# Interface replacements in an antibody Fv directed at a clostridial DUF370 protein

The surface covered by the binder was largely helical, with adjoining loops and a small stretch of strand. It combined a hydrophobic patch with exposed arginine and lysine side chains. The target was a DUF370 domain-containing protein from Clostridia, possibly a single domain of it, and the binder was an antibody Fv. All structures and binding effects reported here were computed, not measured.

Target sequence: MYLRVEENLVVNTRDIIGIFDMDNTTVSRLGRRFLADSQKNGLIINATNDLPKSFVITNRNGKTNVCISSVSSKILAKRGLR

Starting design: VH: QVQLQESGPGLVKPSETLSLTCTVSGGSKSISNRLWGWIRQPPGKGLEWIGSIAGEESTDYNPSLKSRVTISVDTSKNQFSLKMNSMTAADTAVYYCARLRFVASVGVLVFFLPILDYWGQGTLVTVSS VL: QSALTQPPSVSGAPGQRVAISCTGSSANIGGGNFVHWYQQLPRTAPKLLIYGNTQRASGVPDRFSGSQSGTSASLVITGLQPEDEADYFCQSFDDSLDADVFGTGTKVTVL

Backbone model:
Amino acid sequence: MYLRVEENLVVNTRDIIGIFDMDNTTVSRLGRRFLADSQKNGLIINATNDLPKSFVITNRNGKTNVCISSVSSKILAKRGLR
Amino acid sequence: QVQLQESGPGLVKPSETLSLTCTVSGGSKSISNRLWGWIRQPPGKGLEWIGSIAGEESTDYNPSLKSRVTISVDTSKNQFSLKMNSMTAADTAVYYCARLRFVASVGVLVFFLPILDYWGQGTLVTVSS
Amino acid sequence: QSALTQPPSVSGAPGQRVAISCTGSSANIGGGNFVHWYQQLPRTAPKLLIYGNTQRASGVPDRFSGSQSGTSASLVITGLQPEDEADYFCQSFDDSLDADVFGTGTKVTVL
Repeated sequence: MYLRVEENLVVNTRDIIGIFDMDNTTVSRLGRRFLADSQKNGLIINATNDLPKSFVITNRNGKTNVCISSVSSKILAKRGLR
Repeated sequence: QVQLQESGPGLVKPSETLSLTCTVSGGSKSISNRLWGWIRQPPGKGLEWIGSIAGEESTDYNPSLKSRVTISVDTSKNQFSLKMNSMTAADTAVYYCARLRFVASVGVLVFFLPILDYWGQGTLVTVSS
Repeated sequence: QSALTQPPSVSGAPGQRVAISCTGSSANIGGGNFVHWYQQLPRTAPKLLIYGNTQRASGVPDRFSGSQSGTSASLVITGLQPEDEADYFCQSFDDSLDADVFGTGTKVTVL
């Protein structure tokens, strides 16, 4: 089972830790720190030129990735429930 | 286009409280959906970050100033404010309000970093008896 | 003691290259925190120039460039113009202070 995070990016739903709204997450200091630390550690994956709206945290075999998406977290969550 | 304007007294007596307001205009989003900051610059000297606010209550203060600083938002007036207690001559400075932008992107590159992309004109606050 | 140290001044003739260093520590630049640069023209508010170590803000000419190595960062101005005469400040987050910090500032003089 997979979730299309972006036009050219799919992830296995078994690997998904969470789906998050960009604007709501970046209001909190903890959310901002998480994204900044993820970037420091090379965990950010972005395959689009469009405005970031959400991100999906994945973990596979101990490797964490933060996948940036131009699709809203609400739409991604609906896709993941299928 | 976002515009920021500081307002408040230009003169404050020692030991009194500074109260500044920044009026935000020209934006398409609510003031509570953005990050806002206060920075000061003593005459002829460098810049010092005072603190910031996101939403209505998510504050982030410079620890060296935290005990005497409060930043707040009034969404009905599109304003955010700085209060700084126990002013001394060392607090004489130009005070700037600014917008923080945390998410920036260039092509497929995304950056998560606080940058001050719009600044007010600044207001001089002199602490003198 | 400032967490980010810059030379007080640098100078160059029109057309020349000047470089401004921003020296930090493992608590800020060396800890992987990005460096941003602001230009402050006389009697004006600072303006964002470079962010994320190397990215030019909108409208900034390509004669301005930034770089980072180890615990330090550098702003380079090539083809120096009279309008580049200003104060320049670096900025980074400091993990030990738990705060954003600005560099001590550098005055660029165009001869």

Numbering is sequential along each chain. Binder residues are marked VH or VL, and unmarked residues belong to the target. A script chose the replacements, and each candidate was compared with the best design so far, termed the reference.

## 1. VH A54L and VL N33D

With VH A54L and VL N33D, predicted binding fell sharply. In the reference, VH Ala54 in CDR-H2 packed against Val27, and VL Asn33 in CDR-L1 hydrogen-bonded to Lys40. The candidate could not be placed reliably on the target. Aspartate should suit a lysine partner, so crowding by the larger leucine was a plausible cause, although the two effects were not separated.

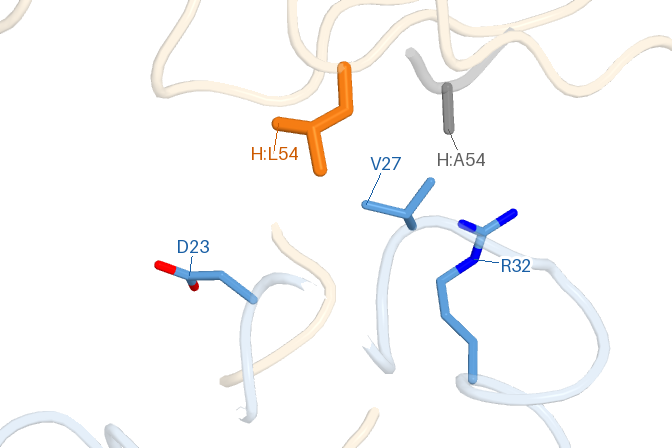
VH A54L is shown near Asp23, Val27 and Arg32, with the old side chain gray, the new one orange and target residues blue. Dashes in these pictures mark polar contacts in a single prediction; the text goes by what most predictions agree on, which may be fewer bonds.

## 2. VH F111W and VL G31S

When VH F111W and VL G31S were modelled, the complex was strongly destabilized. VH Phe111 in CDR-H3 had only grazed Gln39, while the backbone of VL Gly31 hydrogen-bonded to Lys40. No dependable binding geometry emerged. Tryptophan may have been too bulky, or serine may have disfavored a loop conformation accessible to glycine.

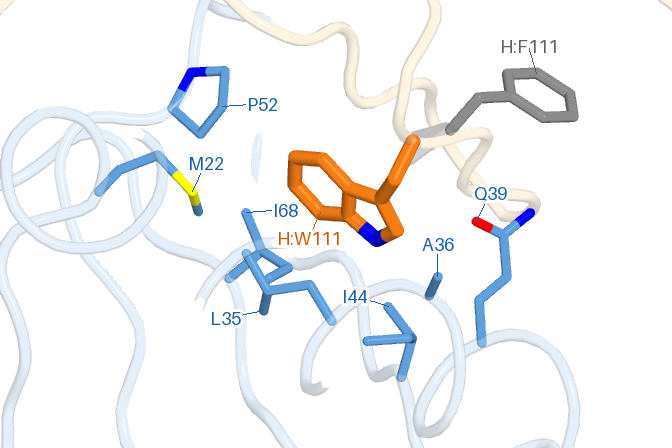
VH F111W is shown with target residues including Leu35, Gln39 and Ile44.

## 3. VH G107E and VH F112H

The pairing of VH G107E with VH F112H was predicted to be highly unfavorable for binding. VH Gly107 had lain at the edge of Thr48 and Asn49. VH Phe112 had packed against Met22, Leu35, Gln39, Ile44 and Ile68, and its backbone hydrogen-bonded to Gln39. The new arrangement was uncertain, but polar histidine probably suited this mostly hydrophobic pocket poorly.

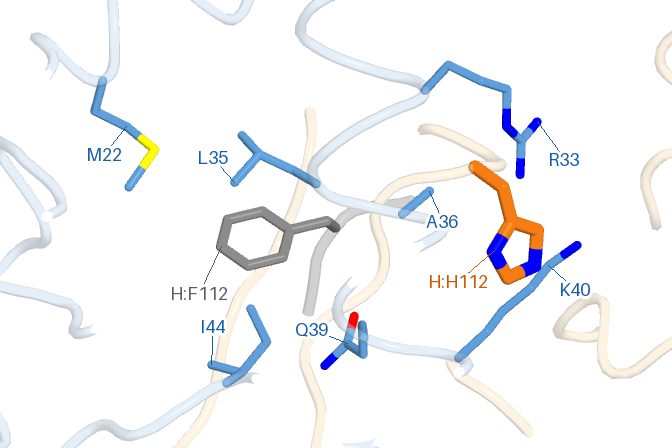
VH F112H is overlaid on the reference pose near Met22, Leu35, Gln39 and Ile44.

## 4. VH D60W and VL D95Q

Expected binding dropped steeply with VH D60W and VL D95Q. VH Asp60 had packed against Arg29 and formed a salt bridge with it, while VL Asp95 in CDR-L3 paired with Lys40. The candidate lacked a credible pose. Removing both negative charges presumably weakened the attraction to this basic surface, and tryptophan added considerable bulk.

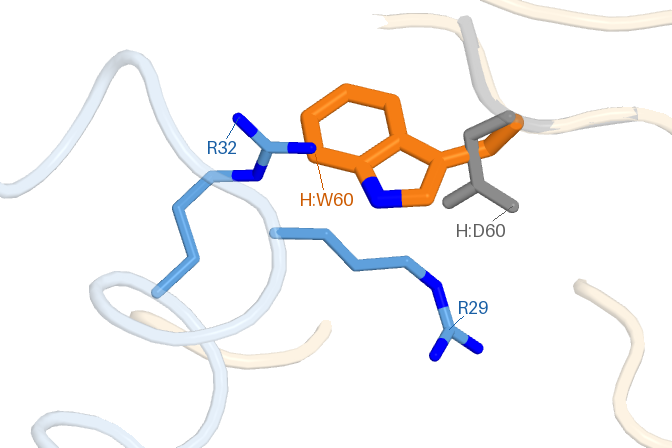
VH D60W is overlaid on the reference pose beside Arg29 and Arg32.

## 5. VH F102L and VH F111H

Modelling VH F102L with VH F111H gave a much less stable complex. The ring of VH Phe102 had rested against Thr26, Arg32 and Leu35, whereas VH Phe111 was peripheral. New contacts could not be assigned. Leucine remained hydrophobic but lacked the broad aromatic face, which may have mattered across these helical side chains.

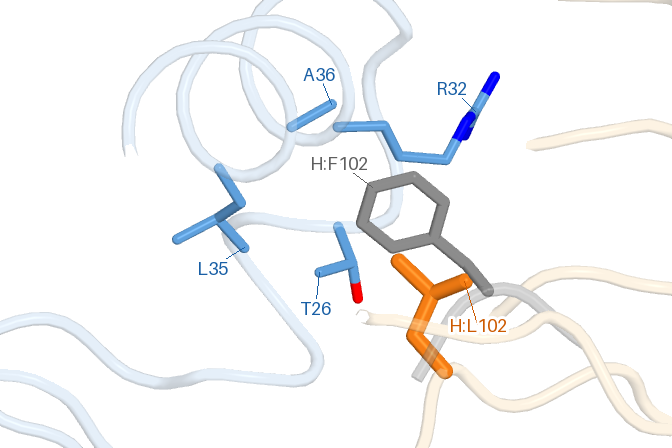
VH F102L is shown with Thr26, Arg32, Leu35 and Ala36.

## 6. VH F102V and VH G107S

The computed effect of VH F102V and VH G107S on binding was strongly adverse, and the Fv had no well-defined position. Valine was probably too short to span Thr26, Arg32 and Leu35 as phenylalanine had. Serine may also have restricted the CDR-H3 backbone beside Thr48 and Asn49.

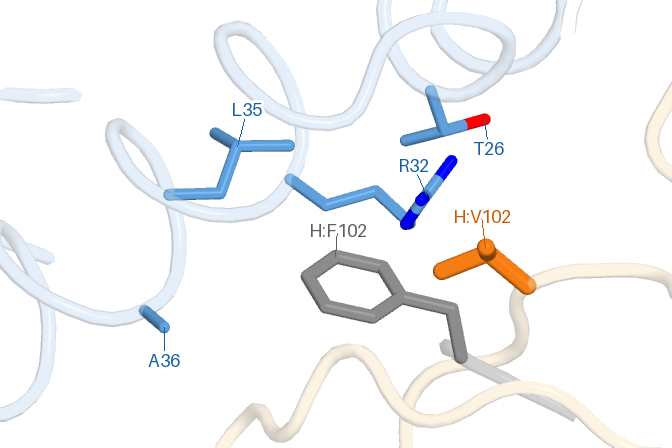
VH F102V is shown with Thr26, Arg32, Leu35 and Ala36.

## 7. VH L35G and VL G32S

Under VH L35G and VL G32S, predicted binding declined greatly. VH Leu35 in CDR-H1 had packed against Arg32, and VL Gly32 had only brushed Lys40. Although the resulting geometry was unresolved, glycine necessarily removed the side chain lying against the arginine. Serine may additionally have strained the glycine-rich CDR-L1.

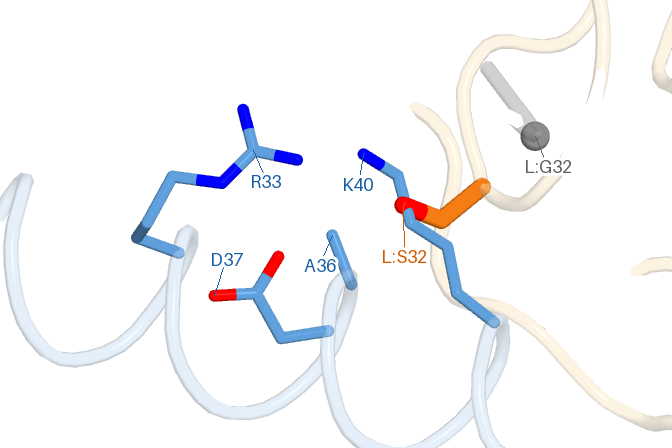
VL G32S is overlaid on the reference pose near Arg33, Ala36, Asp37 and Lys40.

## 8. VH S58T and VL N33S

Once VH S58T and VL N33S were introduced, the modelled complex was severely destabilized. VH Ser58 had hydrogen-bonded to the backbone of Val27, and VL Asn33 to Lys40. No trustworthy pose remained, although both positions stayed polar. The branched threonine may have misdirected its hydroxyl, or the shorter serine may have failed to reach the lysine.

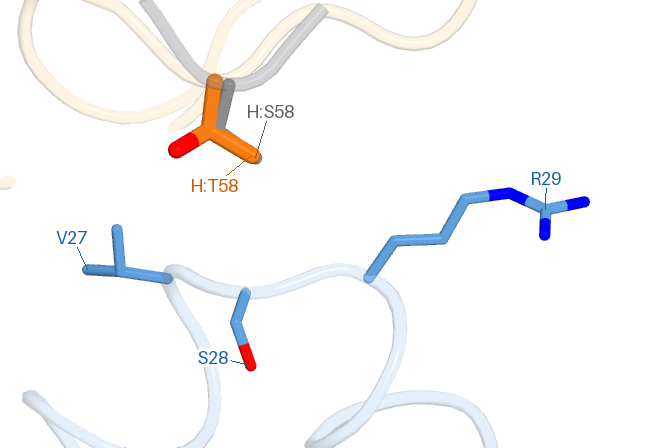
VH S58T is overlaid on the reference pose beside Val27, Ser28 and Arg29.

## 9. VH G107L and VH F112V

Together, VH G107L and VH F112V were predicted to be very detrimental to binding, and the interface could not be defined. Valine would probably have underfilled the pocket that phenylalanine occupied among Met22, Leu35, Ile44 and Ile68. Leucine meanwhile added bulk where VH Gly107 had skirted Thr48 and Asn49.

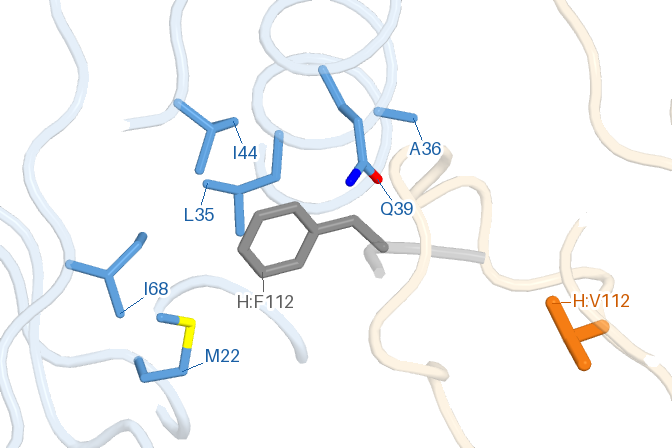
VH F112V is overlaid on the reference pose among Met22, Leu35, Ile44 and Ile68.

## 10. VH D60Q and VH F111Y

With VH D60Q and VH F111Y, predicted binding stayed about level, and the reference was retained. VH Gln60 still packed against Arg29 but formed no salt bridge, and VH Tyr111 grazed Gln39 as phenylalanine had. VH Ser58 also lost its hydrogen bond to Val27. Neither lost interaction therefore appeared indispensable in this setting.

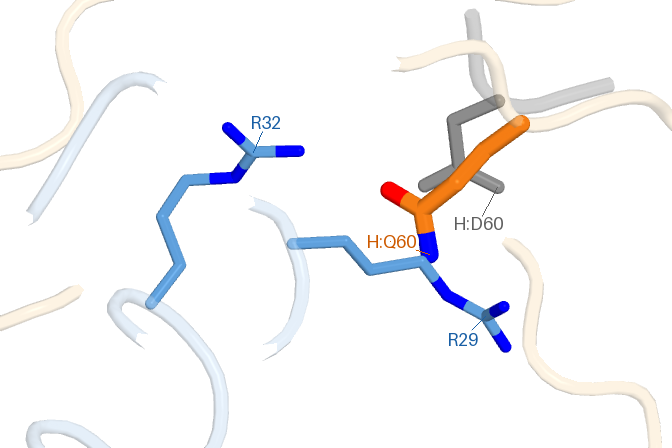
VH D60Q is shown with Arg29 and Arg32.

## 11. VH S58N and VL F34L

When VH S58N and VL F34L were modelled, the complex was stabilized. VH Asn58 packed against Val27 in place of the serine's hydrogen bond. VL Leu34 made only marginal contact with Gln39, against which phenylalanine had packed, and the backbone hydrogen bond from VH Val110 to Gln39 disappeared. These changes, mostly losses, did not explain the gain. Both replacements were carried into the new reference.

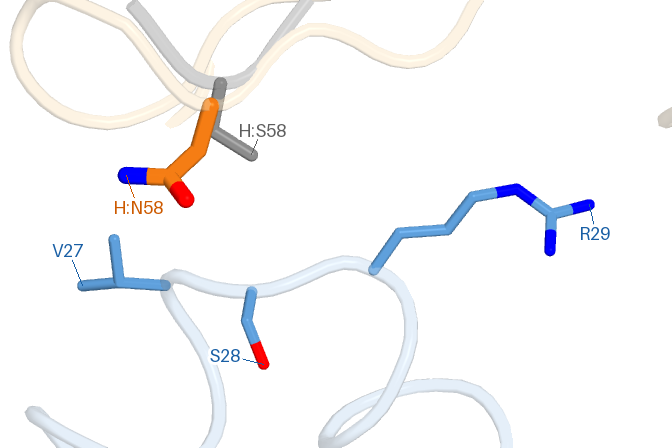
VH S58N is shown with Val27, Ser28 and Arg29.

## 12. VH F112Y and VL D95G

The combination of VH F112Y and VL D95G was computed to be highly unfavorable for binding, with no reliable placement. Tyrosine would have brought a hydroxyl into the hydrophobic pocket of VH Phe112, while glycine removed the carboxylate that paired with Lys40. Either could have accounted for the loss.

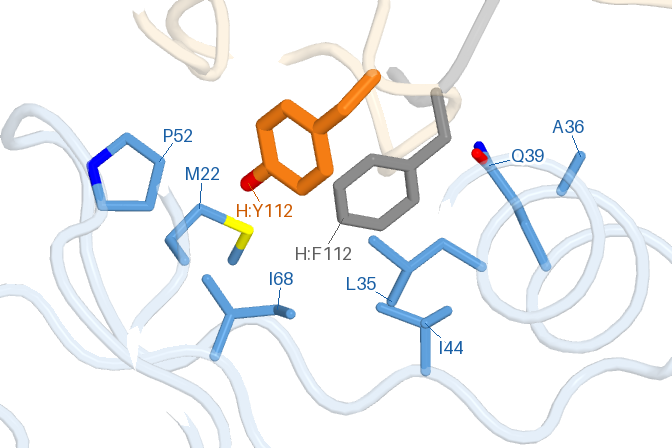
VH F112Y is shown with target residues including Met22, Leu35, Ile44 and Ile68.

## 13. VH F102D and VH L109F

Predicted binding went down substantially with VH F102D and VH L109F, and the pose became indeterminate. Despite the nearby Arg32, aspartate probably could not replace the ring's packing against that residue, Thr26 and Leu35. VH Leu109 had scarcely reached Asn46, and the effect of enlarging it was unknown.

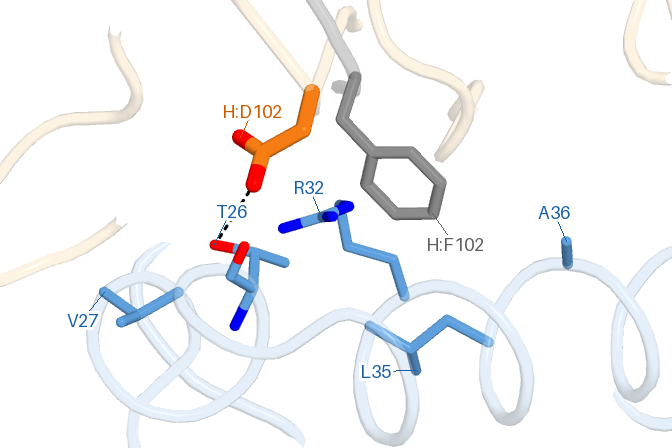
VH F102D is shown with target residues including Thr26, Arg32 and Leu35.

## 14. VH D60Q and VH G107H

Modelling VH D60Q with VH G107H greatly destabilized the complex and left its contacts uncertain. Glutamine gave up the charge that paired with Arg29, but this had been tolerated in candidate 10, albeit in a different background. Suspicion thus fell mainly on histidine beside Thr48 and Asn49, where the loop may have required the flexibility or small size of glycine.

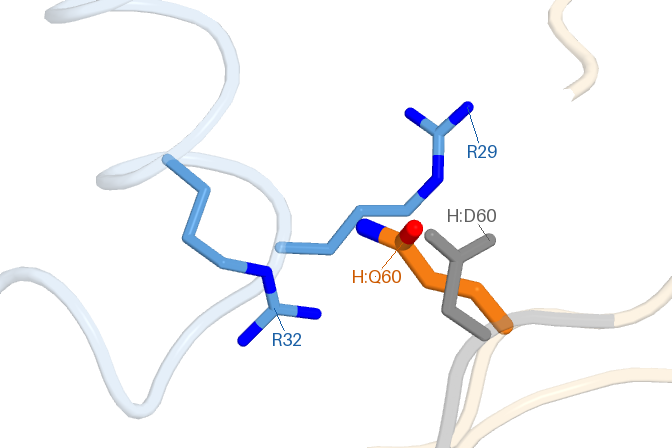
VH D60Q is overlaid on the reference pose beside Arg29 and Arg32.

## 15. VH N58S and VH L113Q

The predicted effect of VH N58S and VH L113Q was strongly favorable for binding. The restored VH Ser58 regained the hydrogen bond to the Val27 backbone and kept the packing seen with asparagine, although VL Asp98 lost a backbone hydrogen bond to Arg29. Neither leucine nor glutamine at VH 113 contacted the target consistently, so any contribution was presumably indirect, perhaps through the conformation of CDR-H3. Credit could not be apportioned, and both replacements entered the reference.

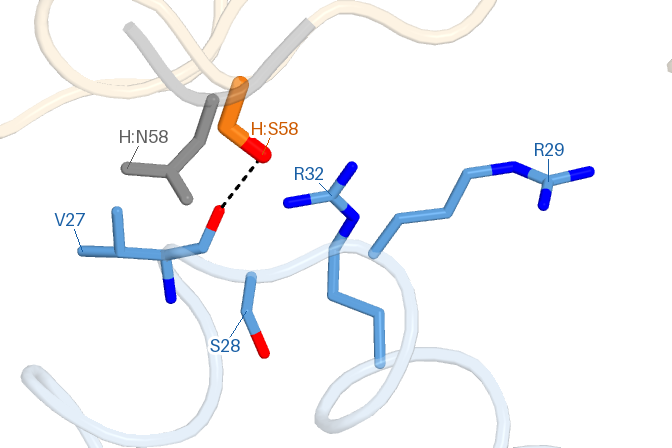
VH N58S is shown with Val27, Ser28, Arg29 and Arg32.

## 16. VH G55N and VL G32D

With VH G55N and VL G32D, expected binding weakened greatly, and no convincing pose was obtained. The two glycines had lightly touched Val27 and Lys40, respectively. Aspartate might have complemented the lysine, but these loop positions may have had little room for side chains.

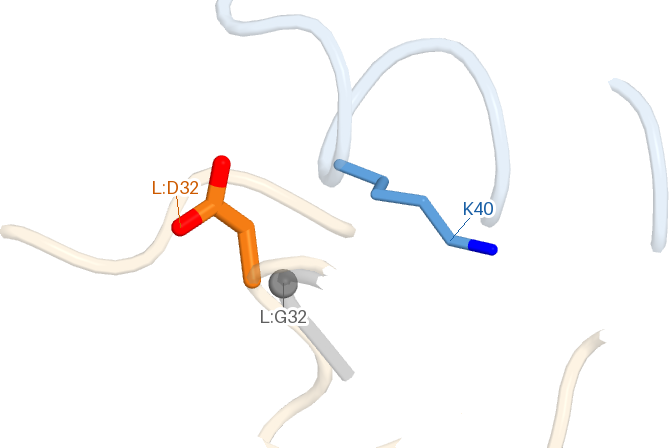
VL G32D is overlaid on the reference pose beside Lys40.

## 17. VH V108S and VH F111S

When VH V108S and VH F111S were modelled, the complex was much less stable. The backbone at VH 108 kept its hydrogen bond to Asn46 but lost that to Asn49, and VH Ser111 still grazed Gln39. So modest a change hardly explained the size of the loss. The two hydrophobic side chains may have supported the shape of CDR-H3.

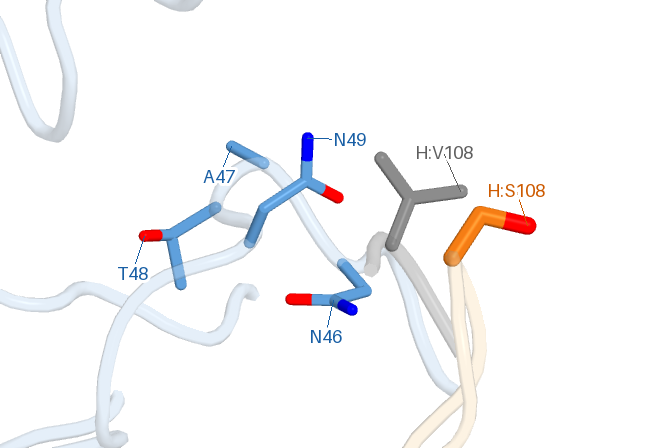
VH V108S is shown with Asn46, Ala47, Thr48 and Asn49.

## 18. VL F93H and VL D95L

The pair VL F93H and VL D95L was predicted to be very unfavorable for binding. VL Phe93 had packed against Arg33, and VL Asp95 had formed the salt bridge with Lys40. The candidate could not be positioned with confidence. Leucine could not pair with the lysine, and histidine probably offered the arginine a poorer packing surface.

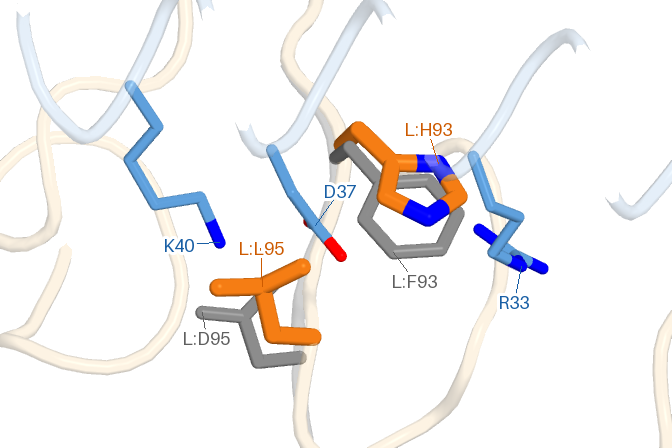
VL F93H and VL D95L are overlaid on the reference pose near Arg33, Asp37 and Lys40.

## The resulting design and the preferences of the target

Candidate 15 was the best design overall, with a confidently modelled interface and far better predicted binding than the start. Because VH Ser58 had been restored, it differed from the start only by VL F34L and VH L113Q, neither of which was tested alone.

Final design: VH: QVQLQESGPGLVKPSETLSLTCTVSGGSKSISNRLWGWIRQPPGKGLEWIGSIAGEESTDYNPSLKSRVTISVDTSKNQFSLKMNSMTAADTAVYYCARLRFVASVGVLVFFQPILDYWGQGTLVTVSS VL: QSALTQPPSVSGAPGQRVAISCTGSSANIGGGNLVHWYQQLPRTAPKLLIYGNTQRASGVPDRFSGSQSGTSASLVITGLQPEDEADYFCQSFDDSLDADVFGTGTKVTVL

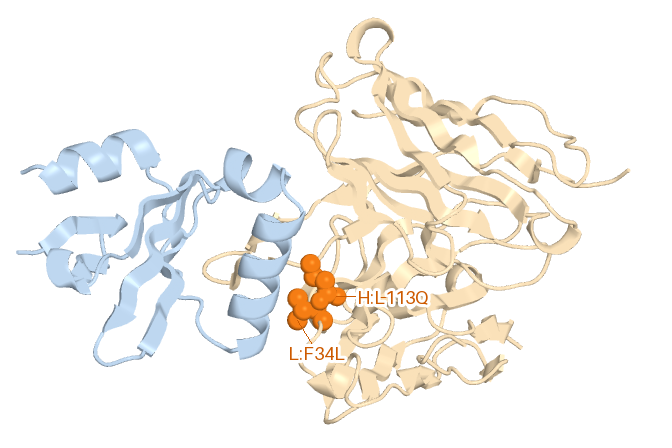
The whole final complex is shown with the target pale blue, the binder pale orange and side chains differing from the start as orange spheres.

Since replacements always came in pairs, preferences at individual positions remained inferences. The predictions favored phenylalanine at VH 112, in the pocket formed by Met22, Leu35, Gln39, Ile44 and Ile68, and at VH 102, across Thr26, Arg32 and Leu35. Around these, VH Val103 packed against Met22 and Pro52, the backbone of VH Val108 bonded to Asn46 and Asn49, and the small VH Ala54 and Ser58 fitted against Val27.

On the basic surface, the favored design paired VL Asp95 and VL Asn33 with Lys40, and VL Asp98 with Arg29 and Arg33. VH Leu35 and VL Phe93 supplied hydrophobic packing against Arg32 and Arg33. VH Asp60 also paired with Arg29, although glutamine was tolerated once.

The predictions argued against smaller or more polar residues at VH 102 and VH 112, against removing the charge at VL 95, and against adding side chains at the glycines VH 55, VH 107, VL 31 and VL 32. They favored preserving the aromatic anchors, the acidic partners and the loop glycines, while leaving room for change at the peripheral positions VL 34 and VH 113.